Mutational analysis of a minibinder against ribosomal RNA large subunit methyltransferase H

The target was ribosomal RNA large subunit methyltransferase H from the PVC group.

Target sequence: MKICILFPGKIKPKALAAAQDEYIKRLKPFGVEVLEYKDEKVSSRTPEQTKEAEGQRILKLLKGGDYLVACDERGGNIKTLEMAELLKAGRQGAFPMAGKRRMVIVIGGALGLAESVRNKADAVWSLSSLVMAGGVARVVLLEGIYRAFTVVEHHPYHNE

Starting binder sequence: MKGLSEEEEYRLFYKLFTYYEGGEDPSKFVDPNDPDYQKFKRELEENSSFYHAMRLIAEAYLASQ

Backbone model:
């Protein structure tokens, strides 16, 4: 099963971009790709209009057979072993991944995710008890996915 | 942290992480009783993915200096 990660625009700080690129290289053999959707800049729009515009761009990237994960602070605090079990279910076509062809994991822009995206999600994950936005959240997500794959592959990285 | 740019948030987390790791740089001093630091410290201790992400970010920052 393929995994697509959707980030809001390009990561800007060079150190964060370097960290992101390292994980993208590590994750590519596991069938993980990272795509960017256009984030909204400060404008005359309200925060809700801004979120909805970003949300519509995310929704246009979805396909039939997607298992959608929304990263949101209101979600359950996902652990490495829980991620690993979901990834295993995707390989086996087992619940809750039965009939799913792709997992899509999305992080919202500066104002968070539109309710339309959250309402469509099959799962909502919290990556940290800290409120995070931007590039740090991206690196935390990528590390979490990588650690989960080391568990799926019985790799000692997780135990260190 | 609300109201911070991506650059400001990353620099704050770098400061907190280097203090947590025992950094000697006075420009990185953090009040150990600050509730935001205590939350950050607790997250490092309880979330391995957060810890390893912060470590990699800090290494990338130092390499960029």
């Amino acid at each position: 099963m393929k995994i697509c990660i959707l980030f809001p625009g390009k990561i800007k700080p060079k150190a964060l971009a370097a960290a992101q690129d390292e994980y993208i290289k590590r994750l590519k053999p596991f069938g993980v790709e990272v795509l960017e959707y256009k984030d909204e800049k400060v404008s005359s729009r309200t925060p809700e209009q801004t979120k909805e515009a970003e949300g519509q761009r995310i929704l246009k990237l979805l396909k039939g057979g997607d298992y959608l994960v929304a990263c949101d602070e209101r979600g359950g605090n996902i652990k490495t072993l829980e991620m690993a079990e979901l990834l295993k279910a995707g390989r086996q076509g087992a619940f809750p991944m039965a009939g799913k062809r792709r997992m899509v994991i999305v992080i919202g822009g500066a104002l968070g995710l539109a309710e339309s995206v959250r309402n469509k999600a099959d799962a909502v994950w919290s990556l940290s008890s800290l409120v995070m936005a931007g590039g740090v959240a991206r690196v935390v997500l990528l590390e979490g996915i990588y650690r989960a794959f080391t568990v799926v592959e019985h790799h000692p990285y997780h135990n260190e | 942290m609300k109201g911070l740019s991506e650059e400001e948030e990353y620099r704050l987390f770098y400061k907190l992480f280097t203090y947590y790791e025992g950094g000697e740089d006075p420009s990185k001093f953090v009040d150990p009783n600050d509730p935001d630091y205590q939350k950050f410290k607790r997250e490092l201790e309880e979330n391995s993915s957060f810890y390893h992400a912060m470590r990699l970010i800090a290494e990338a920052y130092l390499a960029s200096q």

No binder was made or assayed, and all structures and binding effects are computed predictions.

The binder mutant Glu43Trp + Tyr61Leu was predicted to bind more weakly than the starting design. In helix 2, Glu43 had hydrogen-bonded to target Ser128 and Ser129, whereas tryptophan only packed against Ser129 and Leu130. In helix 3, Leu61 kept the tyrosine's contact with target Ala15. The lost hydrogen bonds were a plausible cause, although the mutations were not separated and the pose also shifted.

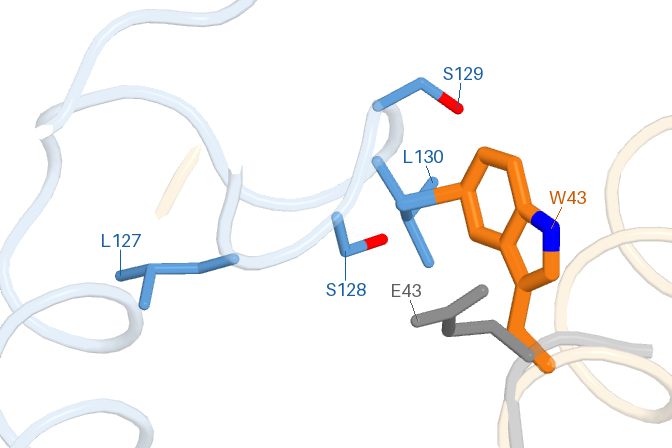
Glu43Trp beside target Leu127 to Leu130, with the old side chain gray, the new one orange and target residues blue. Dashes in these pictures mark polar contacts in a single prediction; some don't hold up in repeat predictions, and the text doesn't count them.

Ser64Glu was predicted to be neutral and was not kept. The serine, in helix 3, had no stable target contact, and glutamate only grazed target Lys14, apparently too little for the opposite charges to matter.

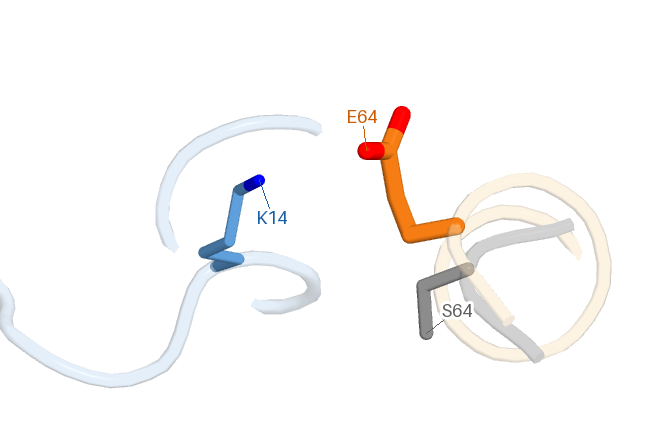
Ser64Glu near target Lys14.

The calculation disfavored Met1Lys. The N-terminal methionine had brushed target Val131, and lysine made no lasting contact. So marginal an interaction did not clearly explain the result.

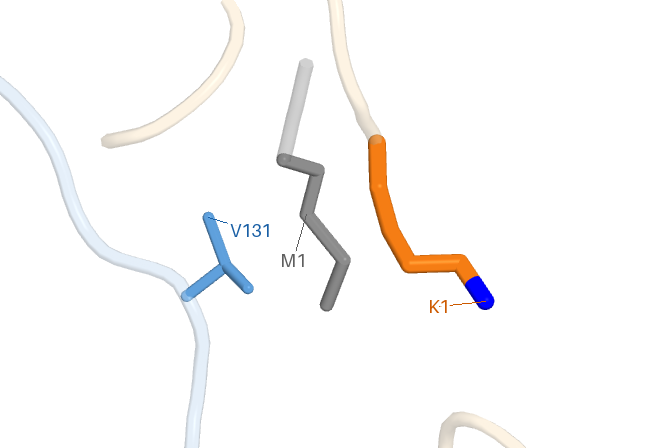
Met1Lys near target Val131.

Ala60Lys was expected to enhance affinity and became the current lead. The alanine, in helix 3, had reached only target Ala15. Lysine lay along Ala15, Ala18 and Ala19 and formed a salt bridge with target Glu22. Its hydrocarbon stem probably suited this alanine-rich helical surface while delivering a positive charge to the nearby acid.

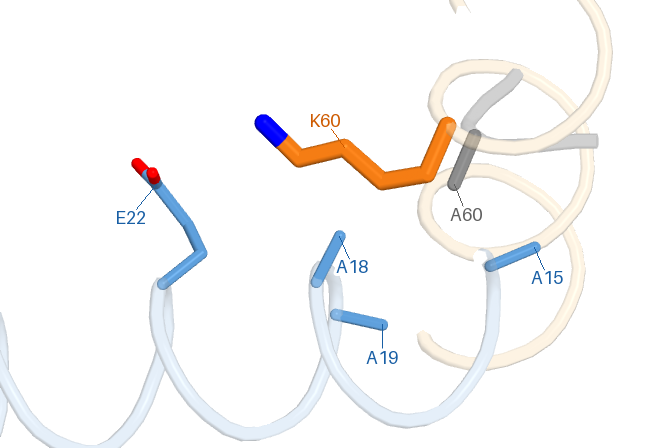
Ala60Lys with target Ala15, Ala18, Ala19 and Glu22.

Glu43Lys scored far below the current lead. Lysine touched target Leu130 and hydrogen-bonded to the Val131 backbone, but gave up the glutamate's bonds to Ser128 and Ser129. Binder Met1 and Glu6 also lost contacts. The serine loop seemed to need a hydrogen-bond acceptor, which the lysine side chain cannot supply.

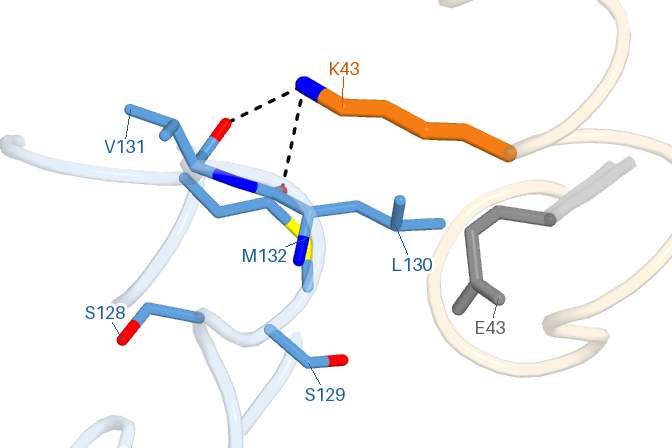
Glu43Lys beside target Ser128 to Met132.

Phe40Val + Phe50Tyr was predicted to be deleterious. In helix 2, the smaller Val40 kept only a trace of the phenylalanine's packing against target Leu130. In helix 3, Tyr50 still met target Leu130 and Met132 but no longer reached Val140. Either reduced bulk or a hydroxyl on this nonpolar patch could have been responsible.

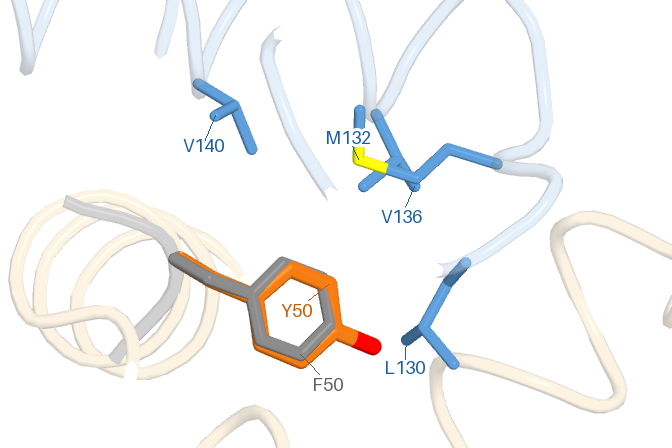
Phe50Tyr with target Leu130, Met132, Val136 and Val140.

Glu9Gln + Ser48Glu scored level with the current lead and was set aside. In helix 1, Gln9 preserved the packing against target Met132 and Ala133 and the hydrogen bond to the Ala133 backbone. In helix 3, Glu48 formed a salt bridge with target Arg147, which serine had only skimmed. Contacts lost by binder Met1, Glu6 and Glu7 may have offset any benefit.

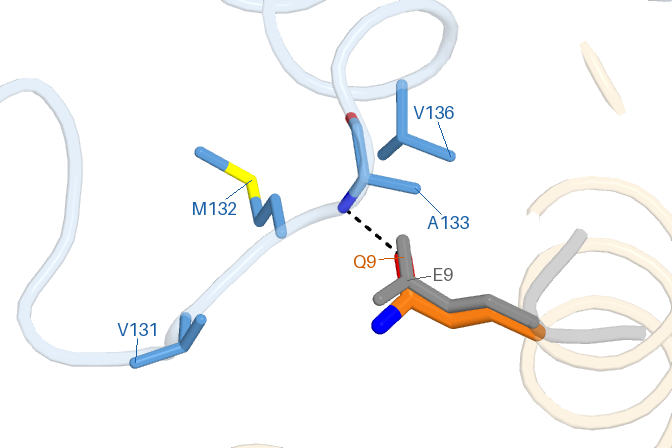
Glu9Gln with target Val131, Met132, Ala133 and Val136.

Ala53Phe was strongly disfavored by the calculation. The alanine, in helix 3, had rested against target Val139 and Val140, and the mutant could not be placed reliably on the target. An aromatic ring was probably too large for this close approach between helices.

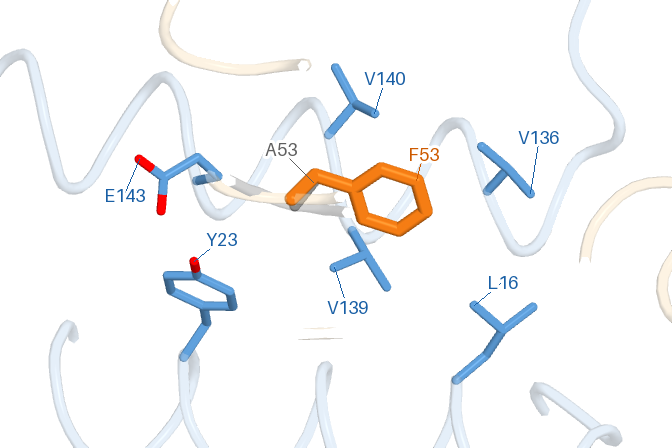
Ala53Phe with target Leu16, Tyr23, Val136, Val139, Val140 and Glu143.

Val30Ala was predicted to bind more tightly and was carried forward alongside Ala60Lys. Neither side chain at this binder loop position made a persistent target contact. Binder Glu43 regained a hydrogen bond to the target Ser129 backbone, while Met1, Glu6 and Tyr10 lost interactions. The effect was presumably indirect, and the contacts did not account for it.

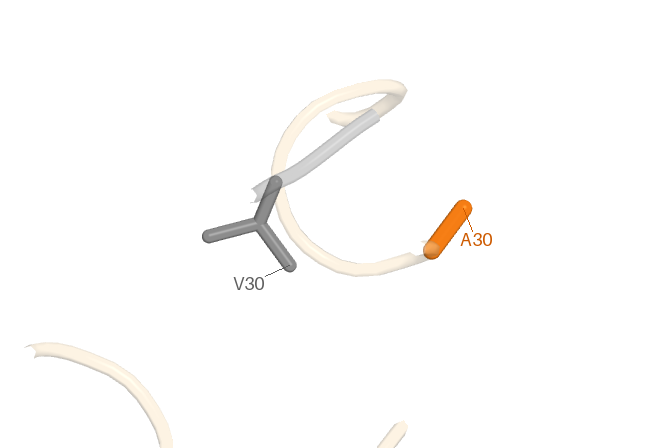
Val30Ala, with the old binder laid onto the new pose and no target residue close enough to draw.

Glu21Asp + Glu43Gln left predicted affinity essentially unchanged, and the current lead stood. In helix 1, Glu21 had packed against target Met132, Gly134 and Val136 and hydrogen-bonded to the backbone of Ala133, Gly134 and Val136. The shorter aspartate only touched Ala133. Gln43 maintained the hydrogen bonds to target Ser128 and Ser129, suggesting that an acceptor of the right length mattered more there than negative charge.

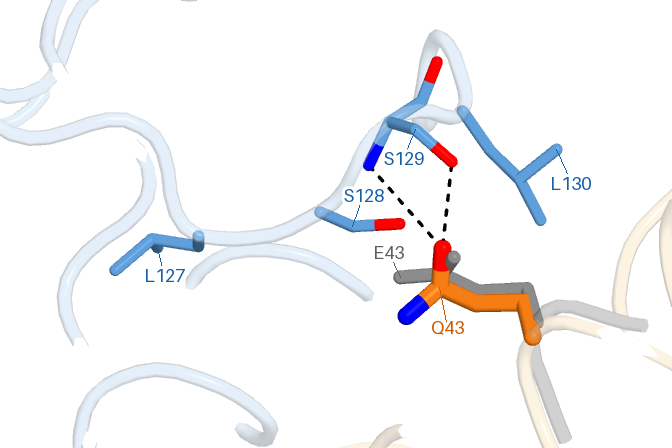
Glu43Gln beside target Leu127 to Leu130.

Phe50Asn + Ala53Arg was expected to reduce affinity sharply. No dependable binding mode emerged. Asparagine removed the ring that had covered target Leu130, Met132 and Val140, while arginine put a long, charged side chain where alanine had met Val139 and Val140. Either change could have disrupted this hydrophobic center.

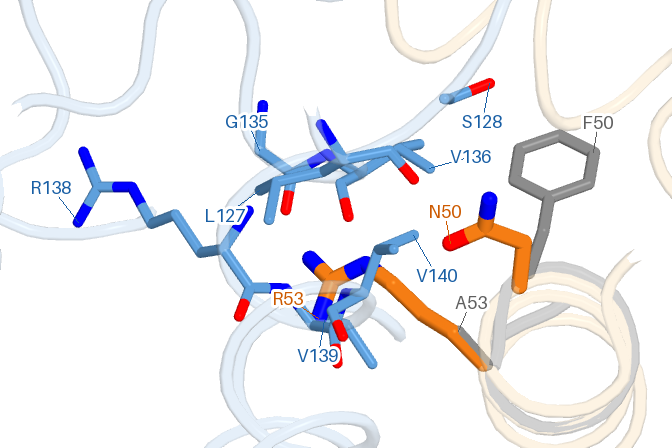
Phe50Asn + Ala53Arg laid onto the earlier design's pose, with target Leu127, Ser128, Gly135, Val136, Arg138, Val139 and Val140.

Ala53Val was predicted to bind more weakly. Valine retained the contacts with target Val139 and Val140 and added Glu143, and binder Ser49 gained a hydrogen bond to target Arg147. However, binder Glu43 and Asn47 lost their bonds to the backbone of target Ser129 and Leu127, respectively. Even modest extra bulk appeared to unsettle the neighboring interface.

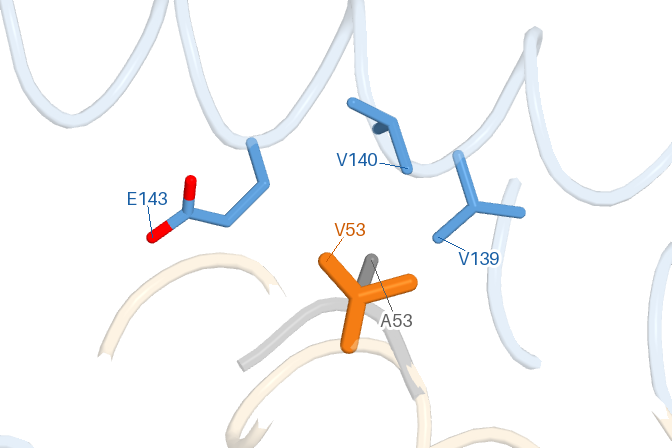
Ala53Val with target Val139, Val140 and Glu143.

Ala53Phe, this time on the background containing Val30Ala, scored far below the current lead. Once more, replacing the methyl group that faced target Val139 and Val140 left no credible pose, consistent with a tight limit on size.

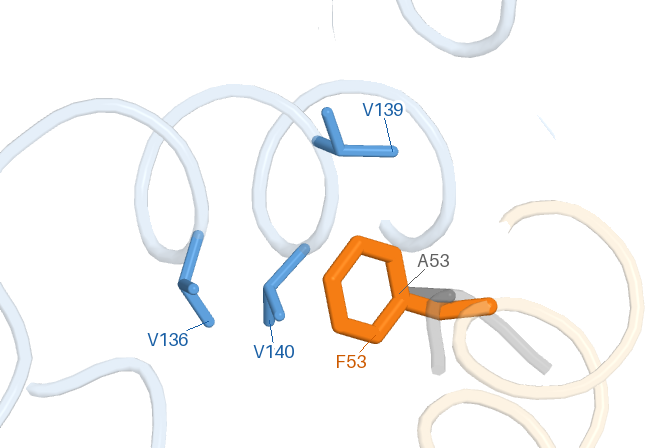
Ala53Phe with target Val136, Val139 and Val140.

Ser49Gln + Leu56Glu, both in helix 3, was predicted to be neutral and was not adopted. Gln49 traded the serine's hydrogen bond to target Glu143 for packing against Gly144. Glu56 stayed against target Ala19 and Tyr23, lost the leucine's contact with Glu22 and formed a salt bridge with Arg26. Meanwhile, the bridge between binder Lys60 and target Glu22 disappeared, so gains and losses may have canceled.

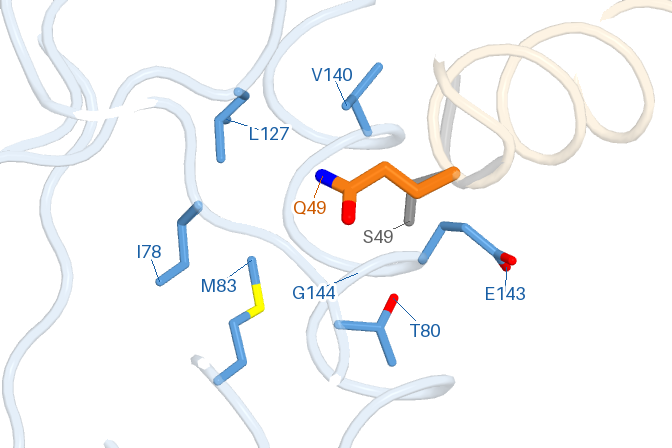
Ser49Gln with target Ile78, Thr80, Met83, Leu127, Val140, Glu143 and Gly144.

Lys60Arg was disfavored by the calculation. Arginine kept the salt bridge with target Glu22 and the packing against Ala15 and Ala18, but not against Ala19. Binder Lys39 also lost contact with target Leu130. Positive charge alone was apparently insufficient, and the slimmer lysine may have fitted the helical surface better.

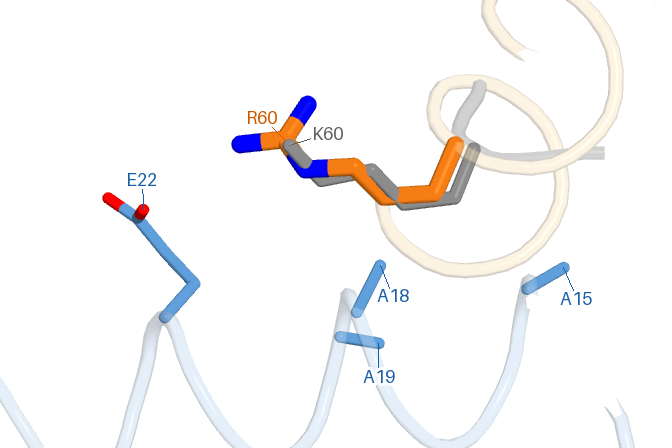
Lys60Arg with target Ala15, Ala18, Ala19 and Glu22.

Glu21Lys + Lys39Arg was predicted to be beneficial and became the current lead. Lys21 gave up the glutamate's backbone hydrogen bonds and touched only target Ala133, much as aspartate had. In helix 2, Arg39 packed against target Leu130 as lysine had done, while binder Phe50 lost contact with target Val140. These changes offered no clear explanation, and neither mutation could be credited alone.

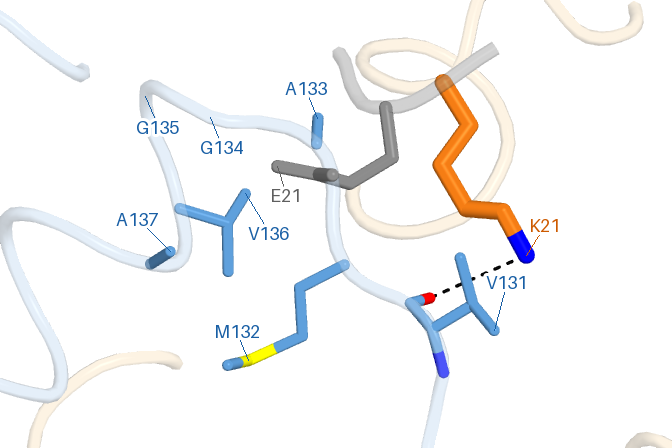
Glu21Lys beside target Val131 to Ala137.

The best design overall therefore carried Glu21Lys + Val30Ala + Lys39Arg + Ala60Lys. It was predicted to bind far more tightly than the starting design, and its interface was modelled with confidence.

Final binder sequence: MKGLSEEEEYRLFYKLFTYYKGGEDPSKFADPNDPDYQRFKRELEENSSFYHAMRLIAEKYLASQ

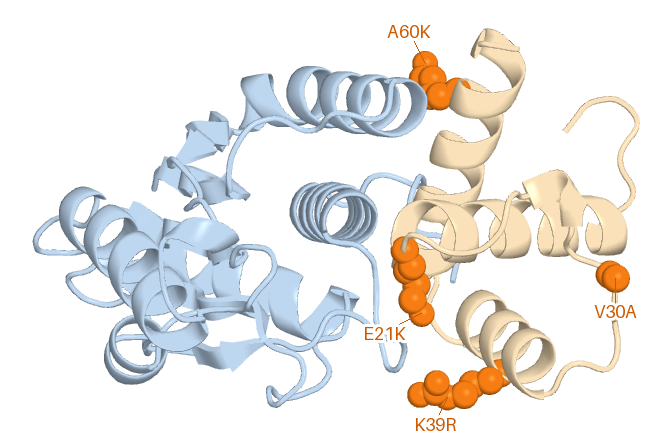
The final complex, with the target pale blue, the binder pale orange and side chains that differ from the start as orange spheres.

Taken together, the predictions favored a closely fitted hydrophobic center on binder helix 3. Position 53 was best left as alanine against target Val139 and Val140, with Phe50 over target Leu130 and Met132 and Ile57 against target Leu16, Val136 and Val139. In the final model, binder Phe17 and Tyr20 extended this nonpolar surface, although they and Ile57 were never varied.

Around that center, the calculations favored glutamate at binder position 43 to accept hydrogen bonds from target Ser128 and Ser129, with glutamine apparently tolerated. At position 60 they favored lysine over alanine or arginine, spanning target Ala15, Ala18 and Ala19 to reach Glu22. Binder Ala30 and the Lys21 and Arg39 pair were also preferred, for reasons that remained unclear. The predictions argued against larger side chains at position 53, against lysine at positions 1 and 43 and, less certainly because the mutations were paired, against tryptophan at 43 or replacing Phe40 and Phe50. Mutants with new salt bridges to target Arg147 or Arg26 brought no net predicted gain.